# Engineering a nanobody against a Zooshikella tail fiber domain-containing protein

The target is a tail fiber domain-containing protein from Zooshikella.

Target sequence: MIRRYTTFITLVLLCSNPIYAKTDTVVINGKKVNPDINHVMEQLKDAMFRYSDYRLKTNVLPLQNSLDKLTTINGVSYNYDIPMGEEHNALIQLLPVSDQQNCSTKFNKLAQIQSEQIGVVAQDVQAAFPELVSNKCGYLQVDYVGLIPVMIEAIKELKQEVNDLKSERQI

Starting nanobody, numbered sequentially: EVQLVESGGGLVQTGGSLRLSCTASGSISDFYVIGWYRQVPGTQYELVAGIFNQIFIEYEDSVKGRFTISRDNAKNTLYLQMNSLKPEDTGMYYCAGLPRGSSSISWGQGTQVTVSS

The predicted pose of the binder on its target:
Amino acid sequence: MIRRYTTFITLVLLCSNPIYAKTDTVVINGKKVNPDINHVMEQLKDAMFRYSDYRLKTNVLPLQNSLDKLTTINGVSYNYDIPMGEEHNALIQLLPVSDQQNCSTKFNKLAQIQSEQIGVVAQDVQAAFPELVSNKCGYLQVDYVGLIPVMIEAIKELKQEVNDLKSERQI
Amino acid sequence: EVQLVESGGGLVQTGGSLRLSCTASGSISDFYVIGWYRQVPGTQYELVAGIFNQIFIEYEDSVKGRFTISRDNAKNTLYLQMNSLKPEDTGMYYCAGLPRGSSSISWGQGTQVTVSS
């Protein structure tokens, strides 16, 4: 079946299923690599190394009140408790149909994790920094990398508060 | 139990518009998800448009750009503006959601949308 579609896709390259379009083998370091894998690897590199050159930005403004906002978020330890019962199943049924199976599979795998985790509660982040929260499979996710600039500004604000307190002691 | 009541369905010609309304007996801001669903014949209900975790809006691909979900929290009412309607949009449309702290989906009774050729 799959080999037939691969050959057929070669014949009808312009208008058919691209997932099994002729998978040209690319040789890297003496090994054959599927071109679709190269595309995925490039997307992963872009996620790991954000472009940040000032020439690519507009409307650059300092973050405000980062210390006060950051202190409303708690670093916590936790264990996963994936409720494979009625509430979870109800939520899955309300997702887009195209996402339901992939999301269900993801949570089945998360339910296997027994180890203690360190993190934050996404709802706390949403209240302080809604731009760092997204919805996936009906549950909230946190952009942990996005917290780094918040912490930078919070540390600067804390440093200023300490300096102010030191000045008050000279009286 | 939160009750959901739909209205605004009807018969419309291809290219026409309809606005569906869903009134809740409680606060719709207390839902993990609330949205519009339609039944695929012989299978299950599928999402048309939904609001997840208060602010995240999702649309089925086939309705993007034609349908707009909105809400009025003061009136506890959810809306679906349906523009550029096609015969394949014909079906029974349900308002549904998952209230916070509930383990069961709240379903409306449904409203029929029929799009003639």

All structures, and all verdicts on whether binding rises, falls or holds, are computed rather than measured.

## The three binding loops

The first mutant puts leucine in place of the nanobody's Ser29, in CDR1, and glycine in place of Ile55, in CDR2. Ser29 has no lasting target contact, and Ile55 only grazes target Gln126. Predicted binding is improved, and this mutant becomes the current lead. Neither new residue engages the target, so contacts do not explain the gain.

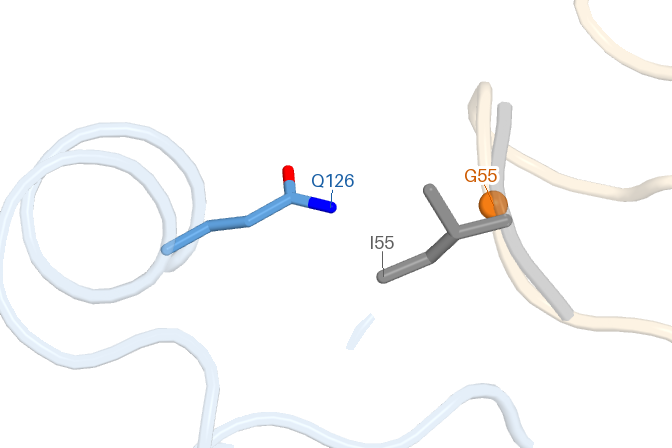
Glycine in place of Ile55 near target Gln126, with the old side chain gray, the new residue orange and the target blue. Throughout, dashed lines are the polar contacts of just the one model drawn; the text counts only contacts that most of the models share.

Next come methionine in place of Phe56, in CDR2, and valine in place of Gly101, in CDR3. Phe56 rests on the target's strand residues Val133, Ser134, Asn135 and Leu140, while Gly101 brushes target Glu87. The mutant is predicted to bind far worse. No reliable pose emerges; losing the ring may matter, but either edit could be responsible.

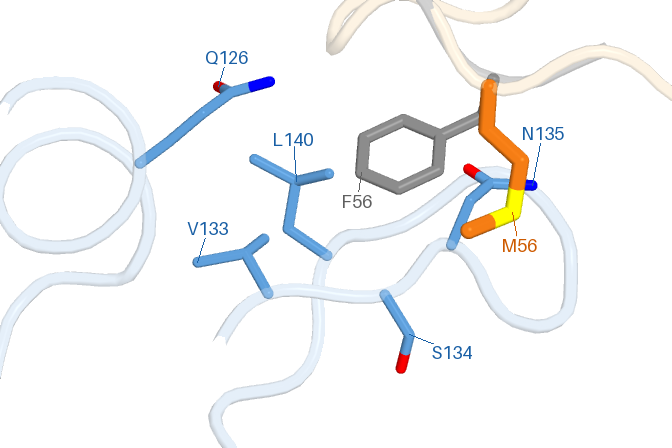
Methionine in place of Phe56, overlaid on the earlier pose beside target Val133, Ser134, Asn135 and Leu140.

In CDR1, tryptophan goes in place of Tyr32, which just reaches target Glu87. The predicted effect is positive, and the edit joins the current lead. Trp32 donates a hydrogen bond to Glu87, which may contribute to the gain, although binder Ser103 stops packing against target Glu86.

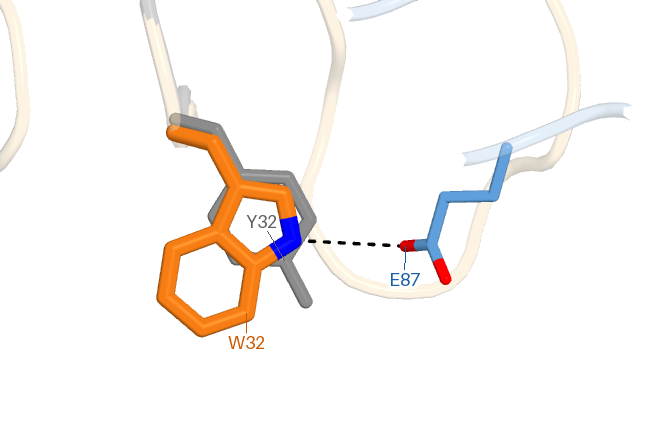
Tryptophan in place of Tyr32, beside target Glu87.

## The target's helix and neighboring strands

A CDR3 mutant has alanine in place of Ser103 and phenylalanine in place of Ile105. On the target's helix, Ser103 hydrogen-bonds to Glu86 and touches Glu87, while Ile105 lies against Ala90, Gln93 and Leu94. Predicted binding is much weaker. The complex cannot be modelled confidently, and the lost hydroxyl, the bulky ring or both could be at fault.

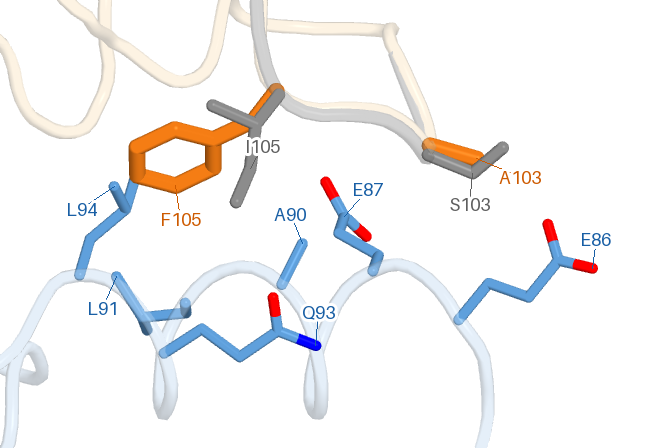
Alanine in place of Ser103 and phenylalanine in place of Ile105, overlaid on the earlier pose near target Glu86, Glu87, Ala90, Gln93 and Leu94.

The next edit is asparagine in place of Phe56, the ring covering target Val133, Ser134, Asn135 and Leu140. It is predicted to impair binding severely. The nanobody finds no convincing position, suggesting that a small polar amide cannot replace a broad aromatic face on these strands.

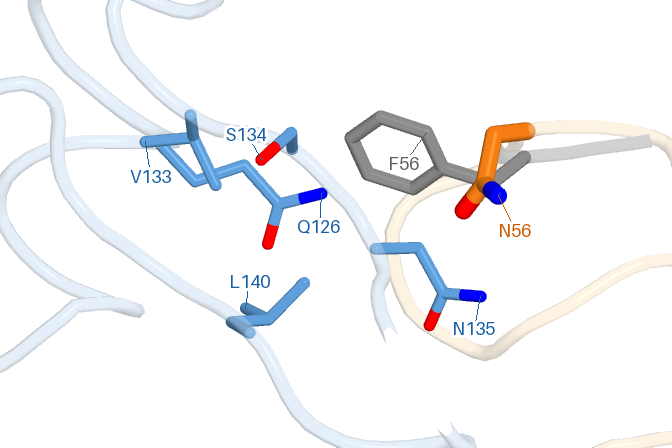
Asparagine in place of Phe56, overlaid on the earlier pose near target Val133, Asn135 and Leu140.

Another mutant carries phenylalanine in place of Leu98, a CDR3 residue nestled against target Ala90 and Leu91. Predicted binding is greatly reduced. There is no trustworthy pose, but a rigid ring plausibly fits this stretch of helix less well than leucine does.

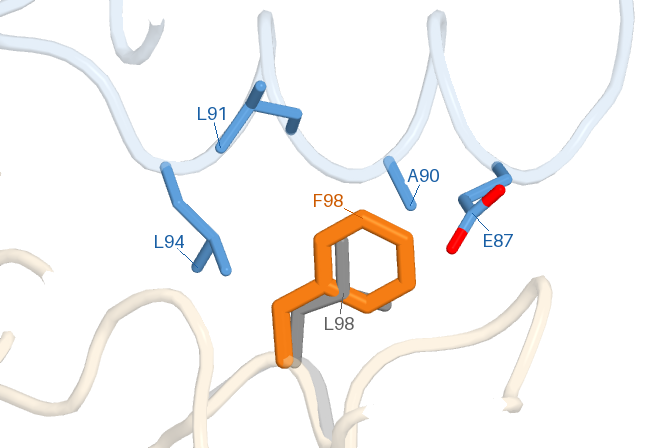
Phenylalanine in place of Leu98, overlaid on the earlier pose near target Ala90 and Leu91.

Histidine in place of Trp32 is then paired with lysine in place of Ser102. Trp32 hydrogen-bonds to target Glu87, which Ser102 only skims. The predicted effect is strongly negative, so the current lead keeps both residues. His32 retains the bond and packs against Glu87, while Lys102 hardly meets it. Binder Gly101 gains a backbone hydrogen bond to Glu87 and Ser103 again touches target Glu86, but the backbone of binder Asn53 loses a bond to target Gln126. These contacts do not readily explain so large a drop.

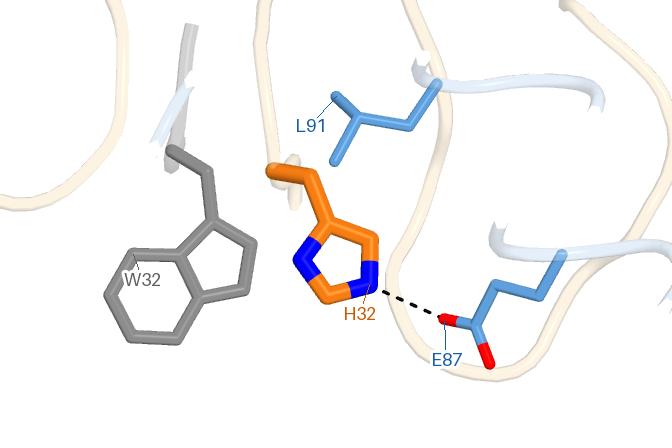
Histidine in place of Trp32, beside target Glu87 and Leu91.

The following mutant combines tryptophan in place of Val33 with tyrosine in place of Leu98. Val33 touches target Leu94, and Leu98 touches target Ala90 and Leu91. It is predicted to bind much worse. No dependable pose results; two large rings may crowd the helix, though their effects cannot be separated.

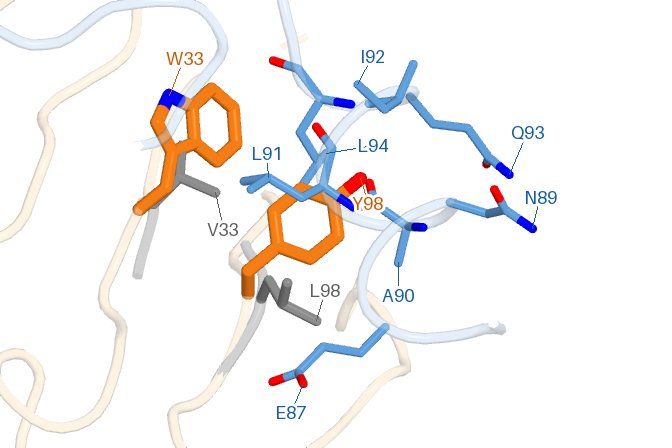
Tryptophan in place of Val33 and tyrosine in place of Leu98, overlaid on the earlier pose near target Ala90, Leu91 and Leu94.

Methionine in place of Ile105 alters the side chain lying on target Ala90, Gln93 and Leu94. Predicted binding is far weaker. The binding geometry is uncertain, but since methionine is also hydrophobic, isoleucine's compact, branched shape probably matters.

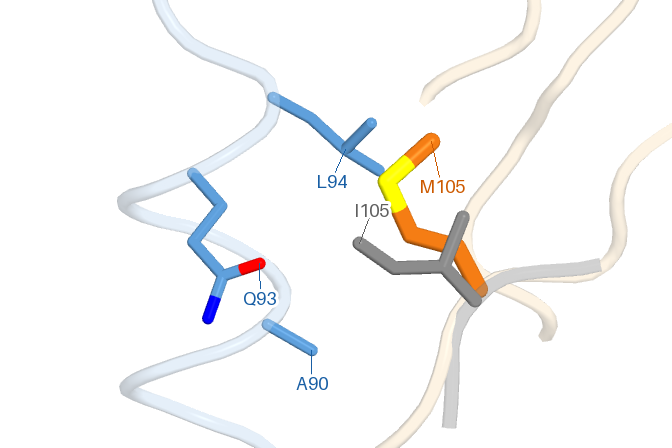
Methionine in place of Ile105, overlaid on the earlier pose near target Ala90, Gln93 and Leu94.

Tryptophan in place of Leu98 again changes the partner of target Ala90 and Leu91. The edit is predicted to impair binding greatly. As with the other rings here, no credible pose is found, which suggests limited room against the helix.

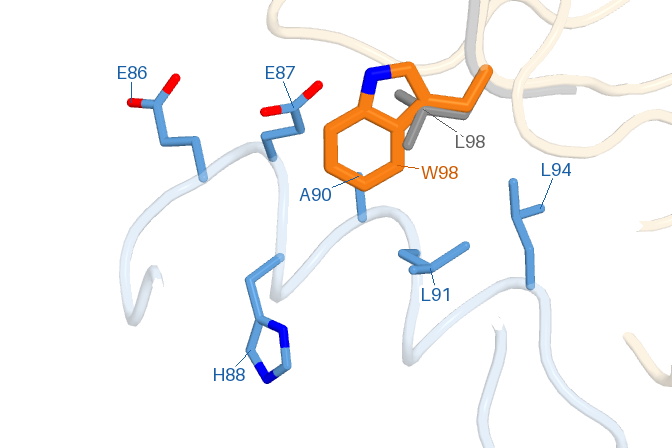
Tryptophan in place of Leu98, overlaid on the earlier pose near target Ala90, Leu91 and Leu94.

## Around target Gly138 and the edge of the interface

In CDR2, serine goes in place of Asn53. The asparagine hydrogen-bonds to target Asn135 and the backbone of Gly138, lies against Leu140, and bonds through its own backbone to Gln126. Predicted binding is sharply reduced. Ser53 holds no steady contact, probably because it is too short. Elsewhere, binder Leu47 leaves target Leu95, and new contacts from binder Gln44, Gln54 and Gly101 apparently fail to compensate.

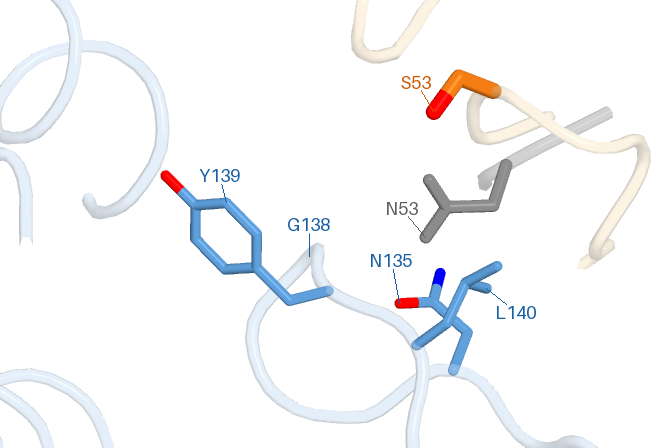
Serine in place of Asn53, near target Asn135, Gly138 and Leu140.

Leucine in place of Phe56 keeps a hydrophobic residue at the position facing target Val133, Ser134, Asn135 and Leu140. The mutant is predicted to bind far worse. Its placement is unresolved, like that of the other mutants at this position, so the strands seem to need the flat ring as well as hydrophobicity.

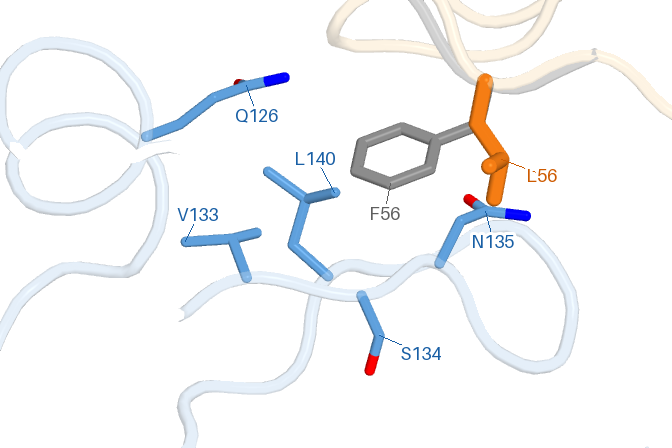
Leucine in place of Phe56, overlaid on the earlier pose near target Val133, Asn135 and Leu140.

Glutamine in place of Trp32 exchanges the ring that hydrogen-bonds to target Glu87 for a flexible amide. Predicted binding is stronger, and this mutant becomes the current lead. Gln32 packs against target Leu91 and hydrogen-bonds to the backbone of Gly138, while binder Trp107 now meets target Leu94. Binder Ser103 trades its hydrogen bond to Glu86 for packing, and Asn53 loses its backbone bond to Gln126. Bridging the target's helix and loop may outweigh the lost bonds.

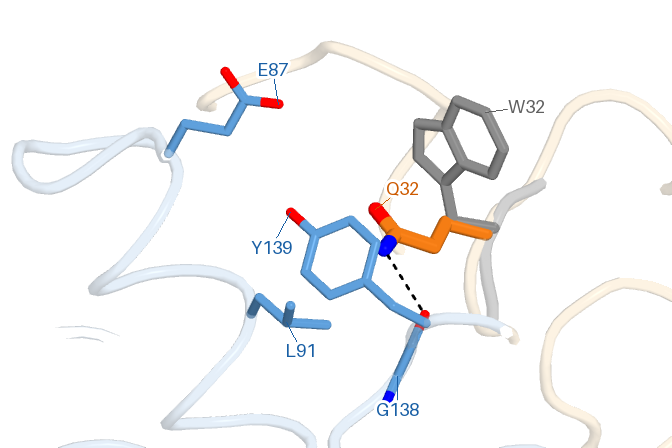
Glutamine in place of Trp32, near target Glu87, Leu91 and Gly138.

Next is lysine in place of Asn53, which still bonds to target Asn135 and Gly138 and touches Leu140. The predicted effect is strongly negative. Lys53 makes no lasting contact, binder Gln32 switches from Gly138 to Glu87, and Gln54 reaches target Gln126 and Leu140. Binder Leu47 and Trp107 let go of target Leu95 and Leu94, respectively. Like serine, lysine seems unable to reproduce the amide's hydrogen-bonding geometry.

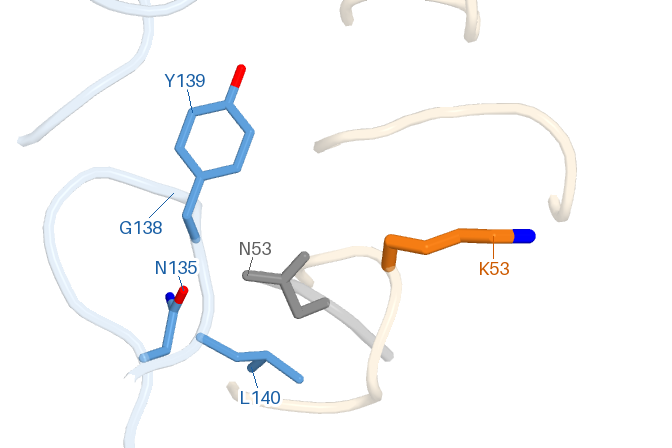
Lysine in place of Asn53, near target Asn135, Gly138 and Leu140.

In CDR3, phenylalanine goes in place of Arg100, which has no persistent target contact. Predicted binding is essentially unchanged, and the edit is not kept. Phe100 also stays clear of the target, which likely explains the tolerance.

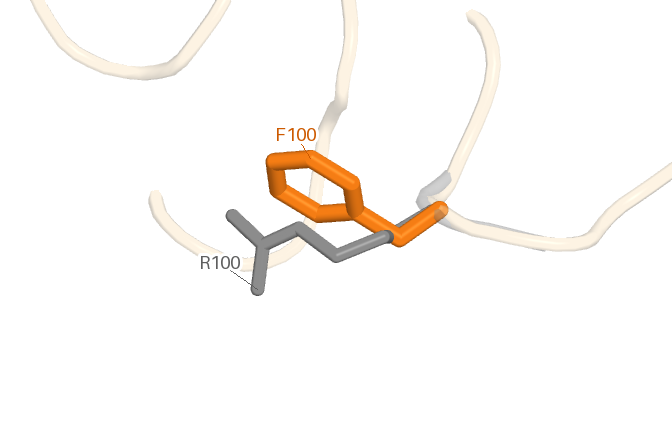
Phenylalanine in place of Arg100, with no target residue close enough to draw.

## What the target asks of a binder

The best design carries Leu29, Gln32 and Gly55. It is predicted to bind far better than the starting nanobody, with moderate confidence in its modelled interface.

Final sequence: EVQLVESGGGLVQTGGSLRLSCTASGSILDFQVIGWYRQVPGTQYELVAGIFNQGFIEYEDSVKGRFTISRDNAKNTLYLQMNSLKPEDTGMYYCAGLPRGSSSISWGQGTQVTVSS

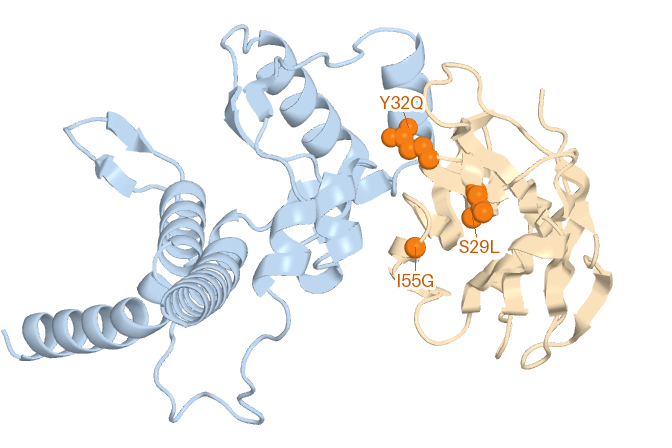
The final complex, with the target pale blue, the binder pale orange and the changed side chains as orange spheres.

On the target's helix, the predictions favor compact, branched hydrophobic side chains, as in binder Leu98 and Ile105. Val33 and framework Tyr37 and Trp107 gather around target Leu94, while Glu46 and Leu47 cover target Leu95 to Val97. On the strands, the predictions favor aromatic Phe56 and the amide of Asn53, with Phe52 alongside. Between these surfaces, glutamine does best of the residues tried at position 32.

The predictions disfavor aromatic rings at position 98, methionine at 105, nonaromatic replacements at 56, and serine or lysine at 53. Leu29 and Gly55 are favored as a pair for reasons the contacts do not reveal, and position 100 accepts either arginine or phenylalanine.